# Antibody variants against a BrnT family toxin

The target, a BrnT family toxin: MQFSSFQWDAGNWPKCGAHGLTKQEIEAVFHAGPGIAPDLKHSASEIRQIAVGRASNGRPVFIAFVLRRIDRMILVRPVSARYMHAKEAKRYETQSSNS

The starting antibody Fv, numbered sequentially along each chain: VH: EVQLVQSGAEVKKPGESLKISCKGSGYIFIMYNIGWVRQMPGKGLEWMGIIDPYDSATRYSPSFQGQVTISADKSITTAYLQWSSLKASDTAMYYCARVFFKLLGARVDLWGQGTLVTVSS VL: DIVMTQTPLSSPVTLGQPASISCRSSQSLLYLEVTNNLSWLQQRPGQPPRLLIYEASKRFSGVPDRFSGSGAGTDFTLKISRVEAEDVGVYYCMQLLKLPYTFGGGTKVEIK

This is the structural model for those sequences.
């Protein structure tokens, strides 16, 4: 993972924790090497990405985020985070065990 | 083994519909995007569009927007490329490709074998 | 759309000699001043493309070290240090910075 740290401020927190994840749980997903993809539904000037991985309790999570460059630092700025819904989690678990 | 396996060659007439497939195996299908690439006979590669199988979100190249439909069925780890009404100019080789993303970069690290589509009267 | 321009269109080469292929983009491919989102692909006759180089200079797994990539921003080069018979095919640069992704026009490498 090629990032320096996280960016948290009033613009994204506590909003990003509205679905029950803590900052520490969200950050742990990024440290564990999550799956990364562009947010194809998001059409804006700032590139939004999706991270898919597991929280420390092993539950699959979905995190929308942007990257910010401040000086020489690359910061991860989470914008929303949630546990996968039951159907999503079942598919994720099934396909990861089959591969 | 990690692979993308495409459906077989097709011979069609103008105005017919067609849906070709690309099955991913040996990896977690919903963790990667699938792109579609056209190669007209004797020509280079053209990006058609991309799908995220997780939520079926798509993004098309402008020249292909409205001309084809890209879809996926994640329960059978398969992506699709579909025409409602083929034209002779759709004659080409079509590849599916897996896009791997890192925070700051992307690469196409896996290609299907290609599906030759021939459209002639 | 980002336009990718490749030169030469054709590169006939003697076995064991070097080959050099140039790719230029209409916009910088450097993301956040860190990563050049430029890949090189090889398409052997009758085969699908395969990845050779990503992020301008990183060799993909299983690619021989006679292939090297260099450059940054808008100007990139693929080099084959000693061309072998199996290197015959068409080489494409591809930008993966912005959708839609785009390819160069291709460079045919052949043995003379």
């Amino acid at each position: 993972m090629q990032f320096s740290s996280f960016q948290w401020d009033a613009g994204n927190w506590p909003k990003c924790g509205a679905h029950g994840l803590t900052k520490q749980e969200i950050e742990a997903v990024f440290h564990a090497g999550p799956g990364i993809a562009p947010d194809l539904k998001h059409s804006a000037s700032e590139i939004r990405q999706i991270a898919v991985g597991r929280a420390s309790n092993g539950r699959p999570v979905f995190i929308a985020f942007v990257l910010r460059r401040i000086d020489r630092m690359i910061l991860v700025r989470p914008v929303s985070a949630r546990y996968m819904h039951a159907k999503e989690a079942k598919r994720y678990e099934t396909q990861s065990s089959n591969s | 083994e990690v692979q993308l396996v495409q459906s077989g060659a097709e011979v069609k007439k103008p105005g017919e519909s067609l849906k070709i497939s690309c099955k991913g195996s040996g990896y977690i299908f919903i963790m990667y995007n699938i792109g579609w690439v056209r190669q007209m006979p004797g020509k280079g590669l053209e990006w058609m569009g991309i799908i995220d199988p997780y939520d079926s979100a798509t993004r098309y190249s402008p020249s292909f927007q409205g001309q084809v439909t890209i879809s996926a069925d994640k329960s059978i780890t398969t992506a699709y490329l579909q025409w409602s009404s083929l034209k002779a100019s759709d004659t080409a080789m079509y590849y599916c490709a897996r896009v791997f993303f890192k925070l700051l970069g992307a690469r196409v690290d896996l290609w299907g074998q290609g599906t030759l589509v021939t459209v002639s009267s | 759309d980002i336009v990718m321009t490749q030169t030469p269109l054709s590169s006939p080469v003697t076995l064991g000699q070097p080959a050099s292929i140039s790719c230029r983009s209409s916009q910088s491919l450097l993301y956040l001043e860190v990563t050049n989102n430029l890949s090189w692909l090889q398409q052997r006759p009758g085969q699908p493309p395969r990845l050779l180089i990503y992020e301008a200079s990183k060799r993909f797994s299983g690619v021989p070290d006679r292939f090297s990539g260099s450059g940054a921003g808008t100007d990139f080069t693929l080099k084959i240090s000693r061309v072998e018979a199996e290197d015959v095919g068409v080489y494409y640069c591809m930008q993966l910075l912005k959708l839609p992704y785009t390819f160069g026009g291709g460079t045919k490498v052949e043995i003379k």

All structures and binding effects described here were predicted rather than measured, and they may be mistaken.

## 1. VH Y54F

In CDR-H2, VH Y54 lay against target F62 and E88 and hydrogen-bonded to E88. Removing its hydroxyl was expected to help, and this variant became the parent sequence.

VH F54 gave up the hydrogen bond but kept both neighbors and added target M84. This largely nonpolar patch probably suited a plain ring, since a hydroxyl is costly to pull out of water.

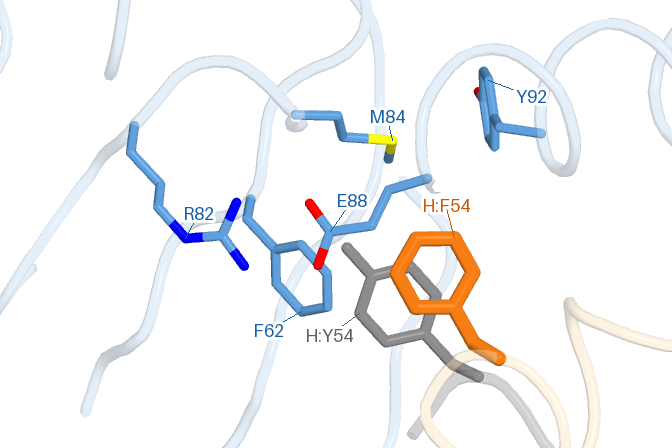
VH Y54F, with the old side chain in gray, the new one in orange, and target F62, M84, E88 and Y92 in blue. Throughout, dashed lines are the polar contacts of just the one model drawn; the description keeps to bonds found in a majority of the models.

## 2. VH T58L

VH T58, also in CDR-H2, only grazed target L40. Leucine was expected to make little difference, so the parent sequence was kept.

The larger side chain engaged target L40 no better, suggesting that this position was peripheral. Nearby, VH F54 reached target Y92, while VH D55 lost its salt bridge to target K41.

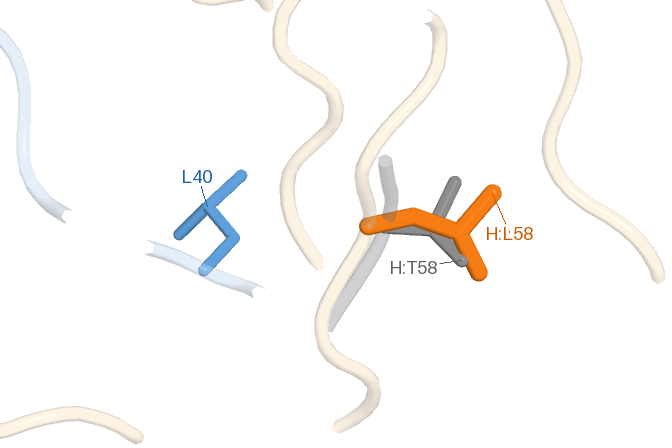
VH T58L beside target L40.

## 3. VH I28S/VL L99I

VH I28 in CDR-H1 rested on the target's helical Q95 and S96, and VL L99 in CDR-L3 brushed target L40. The two replacements together were expected to help, and both were carried forward.

VH S28 still met target Q95, VL I99 settled against target P38, and VH I30 left target Y92. Serine may have suited the polar helix surface, or isoleucine's branching may have fitted the proline, but the two effects were not separated.

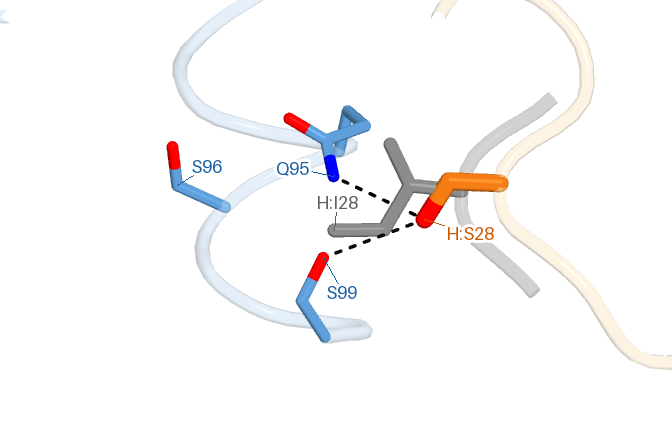
VH I28S with target Q95, S96 and S99.

## 4. VH D55I/K102T

VH D55 formed a salt bridge with target K41, while VH K102 in CDR-H3 made only glancing contact with target I36 and Q49. Replacing both charges was expected to help, and the pair entered the parent sequence.

VH I55 lay against target K41 and F62, plausibly extending the nonpolar contact begun by VH F54, as lysine has a long hydrocarbon stem. VH T102 remained marginal, although removing the charge there could also have contributed.

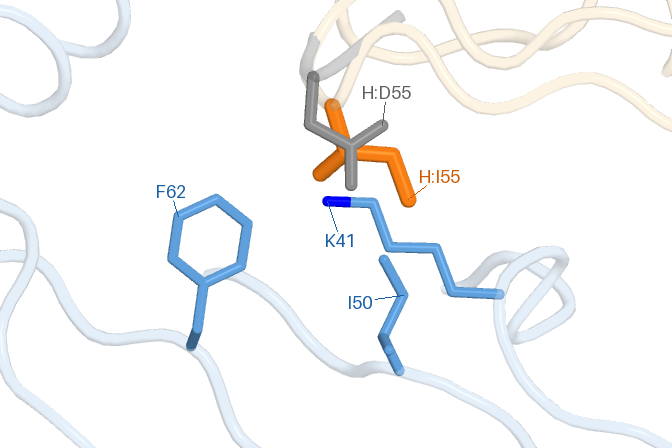
VH D55I with target K41, I50 and F62.

## 5. VL Y31L/L32G

In CDR-L1, VL Y31 covered target I47 and L67. VL L32 touched target L67, R69 and I74, and its backbone hydrogen-bonded to R69. This variant was expected to hurt severely and was dropped.

VL L31 kept only target L67, and VL G32 scarcely reached the target and lost the hydrogen bond. Shrinking both side chains probably uncovered a hydrophobic strand surface, and glycine may also have loosened the loop.

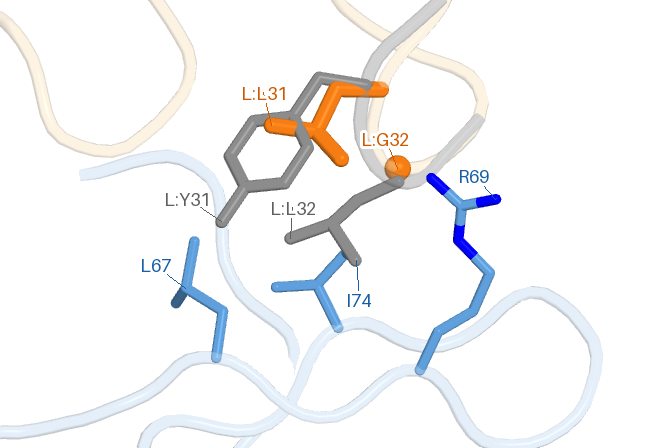
VL Y31L/L32G near target L67, R69 and I74, with the old binder overlaid on the new pose.

## 6. VH F54R/VL I99M

VH F54 sat among target F62, M84 and Y92, and VL I99 touched target P38. The combination was expected to hurt, so the parent sequence stood.

VH R54 met target V52 and F62 but lost M84 and Y92, whereas VL M99 kept target P38 and added L40. A charge in the nonpolar patch seemed the likelier cause, though methionine was not tested alone.

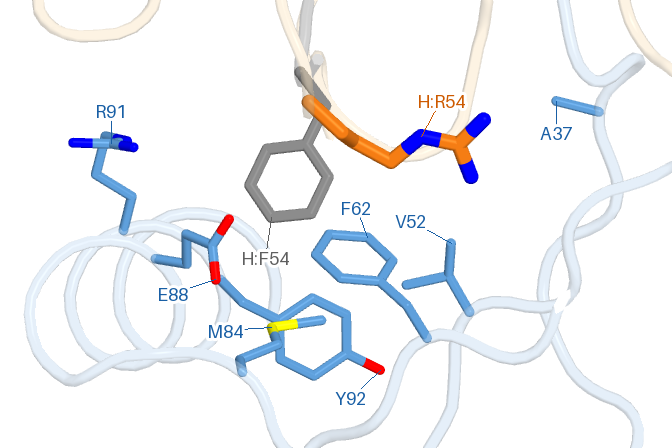
VH F54R with target V52, F62, M84 and Y92.

## 7. VH Y27H/S28L

VH Y27 had no lasting contact with the target, while VH S28 hydrogen-bonded to the backbone of target Q95. These replacements were expected neither to help nor to hurt, and were not kept.

VH H27 reached target N98, VH L28 had no stable partner, and VH K74 moved away from the like-charged target R91. Gains and losses along this edge may have balanced.

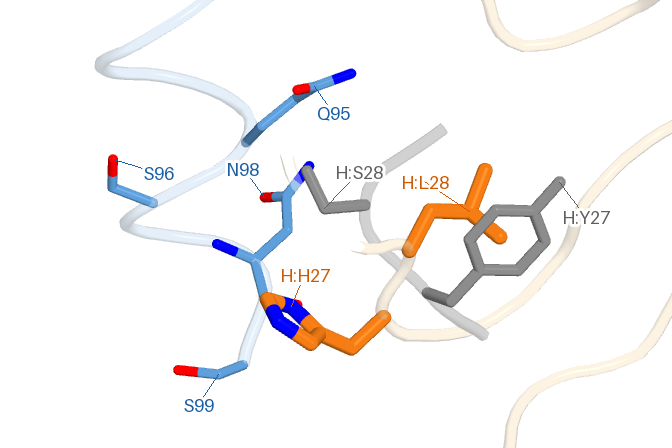
VH Y27H/S28L with target Q95, S96, N98 and S99.

## 8. VH F29T/VL L32P

VH F29 skimmed target Q95, and VL L32 engaged target L67, R69 and I74. Little change in binding was expected, and the parent sequence remained.

VH T29 hydrogen-bonded to target Q95, and VH M31 gained target G35 and I36. VL P32 kept only target L67, and both its backbone hydrogen bond and the VL E33 salt bridge to target R69 disappeared. The VH gains may have offset the VL losses.

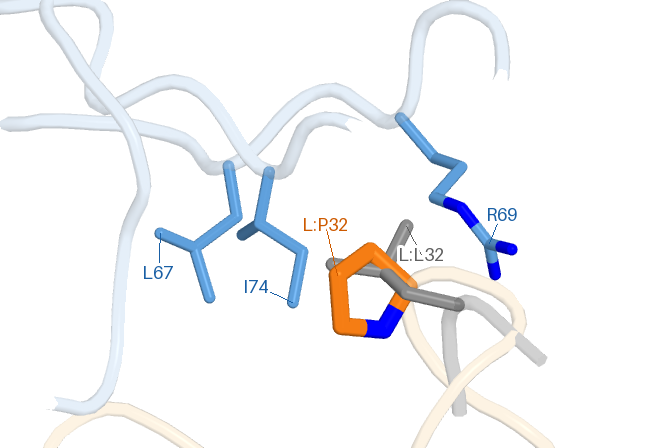
VL L32P with target L67, R69 and I74.

## 9. VL Y31F

The ring of VL Y31 lay across target I47 and L67. Phenylalanine was expected to be neutral and was not adopted.

VL F31 preserved both contacts, which suggested that the ring did the work and the hydroxyl mattered little. The same replacement had been expected to help at VH position 54, so its value depended on the surroundings.

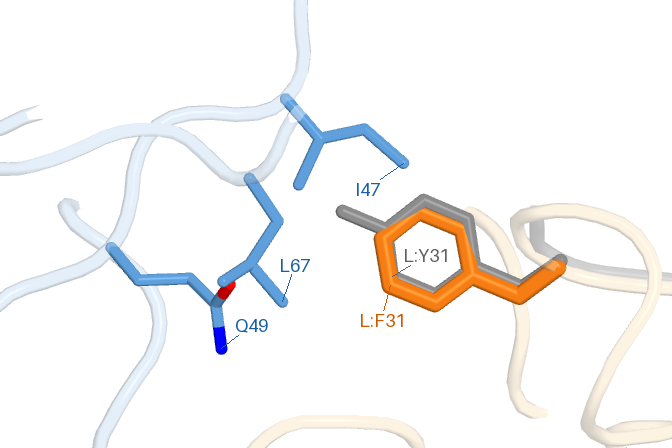
VL Y31F with target I47, Q49 and L67.

## 10. VH Y27E/VL E55F

VH Y27 lacked a steady target partner, and VL E55 in CDR-L2 just reached target M1. Changing both was expected to hurt, and neither replacement was retained.

VH E27 only brushed the target's C-terminal end, and VL F55 made no consistent contact. VH S28 lost its hydrogen bond to the backbone of target Q95, as did VH R59 with target D39 and H42. Direct contacts did not explain the result, so the replacements may have disturbed nearby loops.

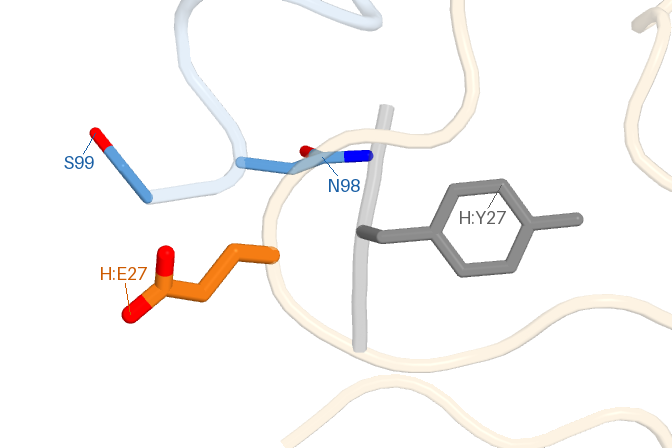
VH Y27E near target N98 and S99, with the old binder overlaid on the new pose.

## 11. VH R59K/VL L32Y

VH R59 in CDR-H2 hydrogen-bonded to the backbone of target D39, L40 and H42, while VL L32 rested on target L67, R69 and I74. This pair was expected to hurt and was set aside.

VH K59 lost those bonds and hardly met target L40. VL Y32 kept its neighbors, added target R68 and bonded to the backbone of L67 instead of to R69, while VL Y31 lost target L67. Lysine probably could not reproduce arginine's spread of hydrogen-bond donors, although tyrosine's bulk may have shared the blame.

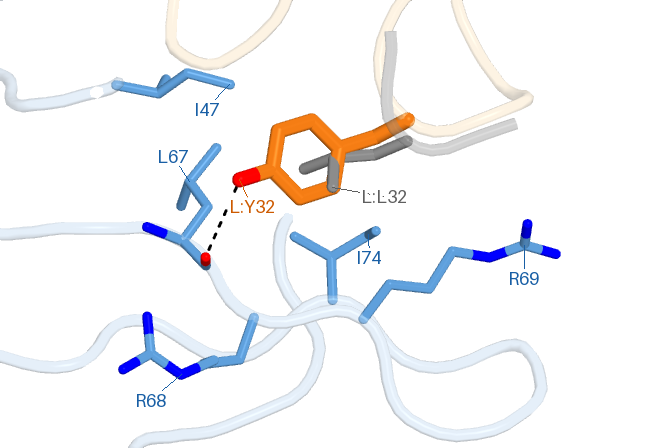
VL L32Y with target L67, R68, R69 and I74.

## 12. VH F101R/L103F

In CDR-H3, VH F101 lay along target I36, A37 and P38. VH L103 nestled among target F3, I36, F65 and L67, with its backbone bonded to Q49. The variant was expected to bind about as well as the parent sequence, which stayed in place.

Both new residues preserved these contacts. VH R101 added a hydrogen bond to target Q49, and VH F103 reached target Q2 and F30. The cost of burying charge or accommodating bulk may have cancelled any gain.

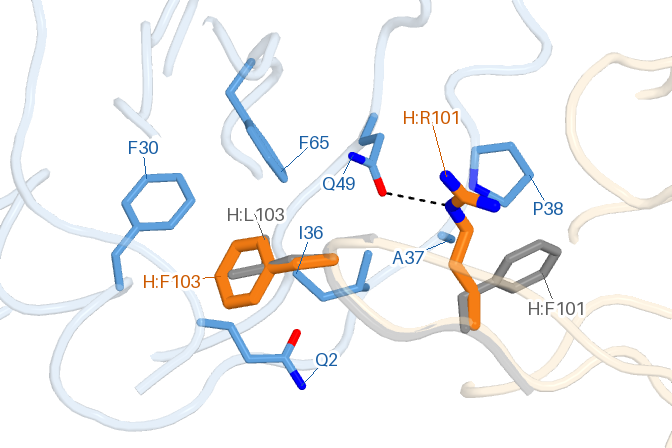
VH F101R/L103F with target F30, I36, P38, Q49 and F65.

## 13. VH I55V

VH I55 touched target K41 and F62. Shortening it to valine was expected to have little effect, and isoleucine was retained.

VH V55 lost target K41 but held F62, suggesting that the aromatic ring was the more important partner.

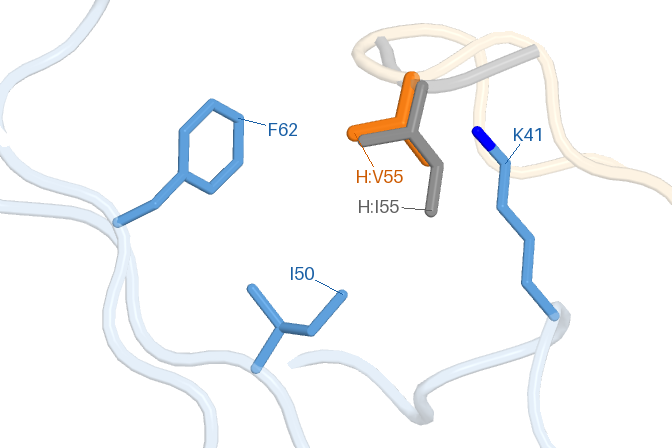
VH I55V with target K41, I50 and F62.

## 14. VH L103V/VL L97F

VH L103 contacted target F3, I36, F65 and L67, while VL L97 in CDR-L3 grazed target I47. No clear change in binding was expected, so neither replacement went forward.

VH V103 lost target F3 but kept the rest, including its backbone bond to Q49, and VL F97 leaned on target I47. Either the smaller residue was sufficient or the new ring compensated for it.

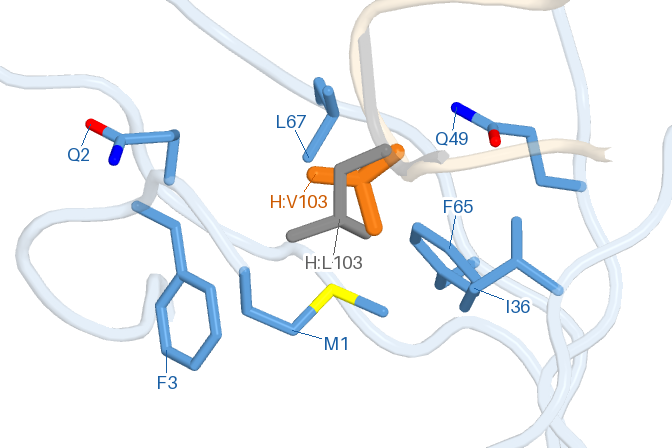
VH L103V with target F3, I36, Q49, F65 and L67.

## 15. VH F54H/VL L32I

VH F54 met target F62, M84 and Y92, and VL L32 met target L67, R69 and I74. These replacements were expected to hurt, leaving the parent sequence unchanged.

VH H54 kept target M84 and hydrogen-bonded to E88 but lost both aromatic partners. VL I32 retained its backbone bond to target R69, though no longer the close packing against it. The result again fitted a nonpolar preference at VH position 54, without excluding a cost from the VL replacement.

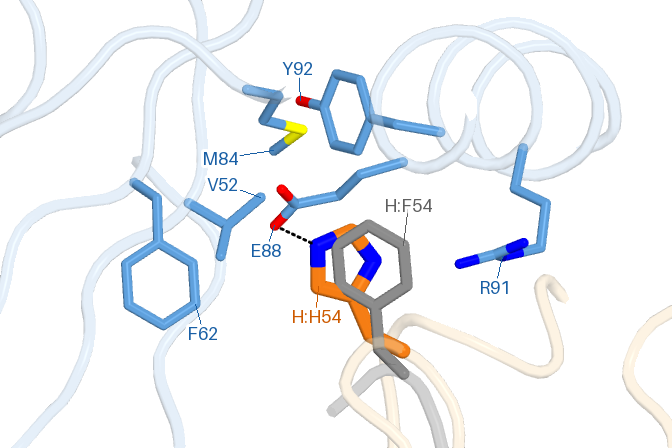
VH F54H with target F62, M84, E88 and Y92.

## 16. VL V34K

VL V34 in CDR-L1 sat against target I74. Lysine was expected to leave binding much the same and was not taken up.

VL K34 still touched target I74 and hydrogen-bonded to the backbone of R72, while VL L32 lost its backbone bond to target R69. The exchange appeared roughly even.

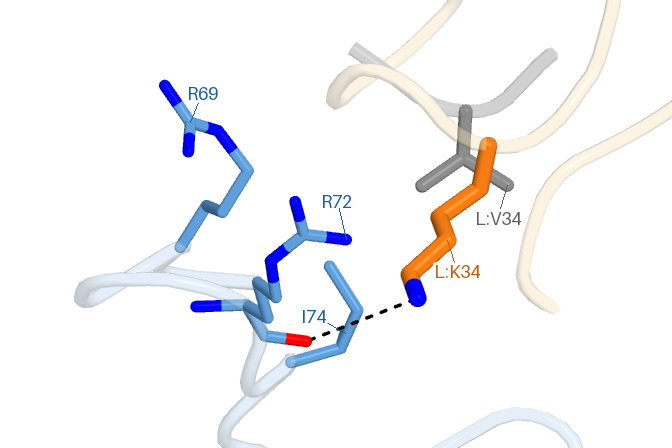
VL V34K with target R69, R72 and I74.

## What the predictions favored

The best design was variant 4, which carried VH I28S/Y54F/D55I/K102T and VL L99I and was predicted to be far better than the start.

Its sequence: VH: EVQLVQSGAEVKKPGESLKISCKGSGYSFIMYNIGWVRQMPGKGLEWMGIIDPFISATRYSPSFQGQVTISADKSITTAYLQWSSLKASDTAMYYCARVFFTLLGARVDLWGQGTLVTVSS VL: DIVMTQTPLSSPVTLGQPASISCRSSQSLLYLEVTNNLSWLQQRPGQPPRLLIYEASKRFSGVPDRFSGSGAGTDFTLKISRVEAEDVGVYYCMQLLKIPYTFGGGTKVEIK

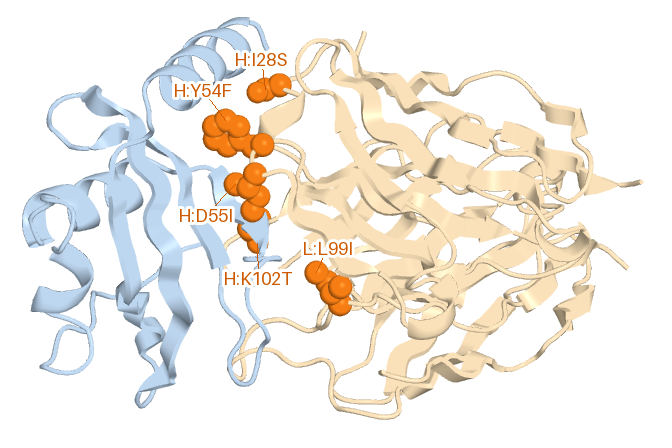
The final complex, with the target in pale blue, the binder in pale orange and side chains that differ from the start as orange spheres.

The predictions favored nonpolar contact around target F62, M84 and Y92. Phenylalanine at VH position 54 was the only improvement isolated by a single replacement, and either isoleucine or valine served beside it at position 55. Along the target's strands, VH F101 and VL I99 covered the region around P38, while VH position 103 supplied a hydrophobic side chain, apparently of flexible size, and a backbone bond to target Q49. Target I47, L67 and I74 were well served by an aromatic ring at VL position 31 and leucine at 32.

The favored polar contacts included those of VH R59 with the backbone of the target loop from D39 to H42. The VH S28 hydrogen bond and the VL E33 salt bridge seemed more negotiable, since each was lost in a neutral variant.

The predictions argued against charged or polar residues at VH position 54, and most strongly against shrinking VL positions 31 and 32 together. They also disfavored VH R59K/VL L32Y and VH Y27E/VL E55F, though only as pairs. An added hydrogen bond was often not enough to improve predicted binding, particularly when nonpolar contact was lost along with it.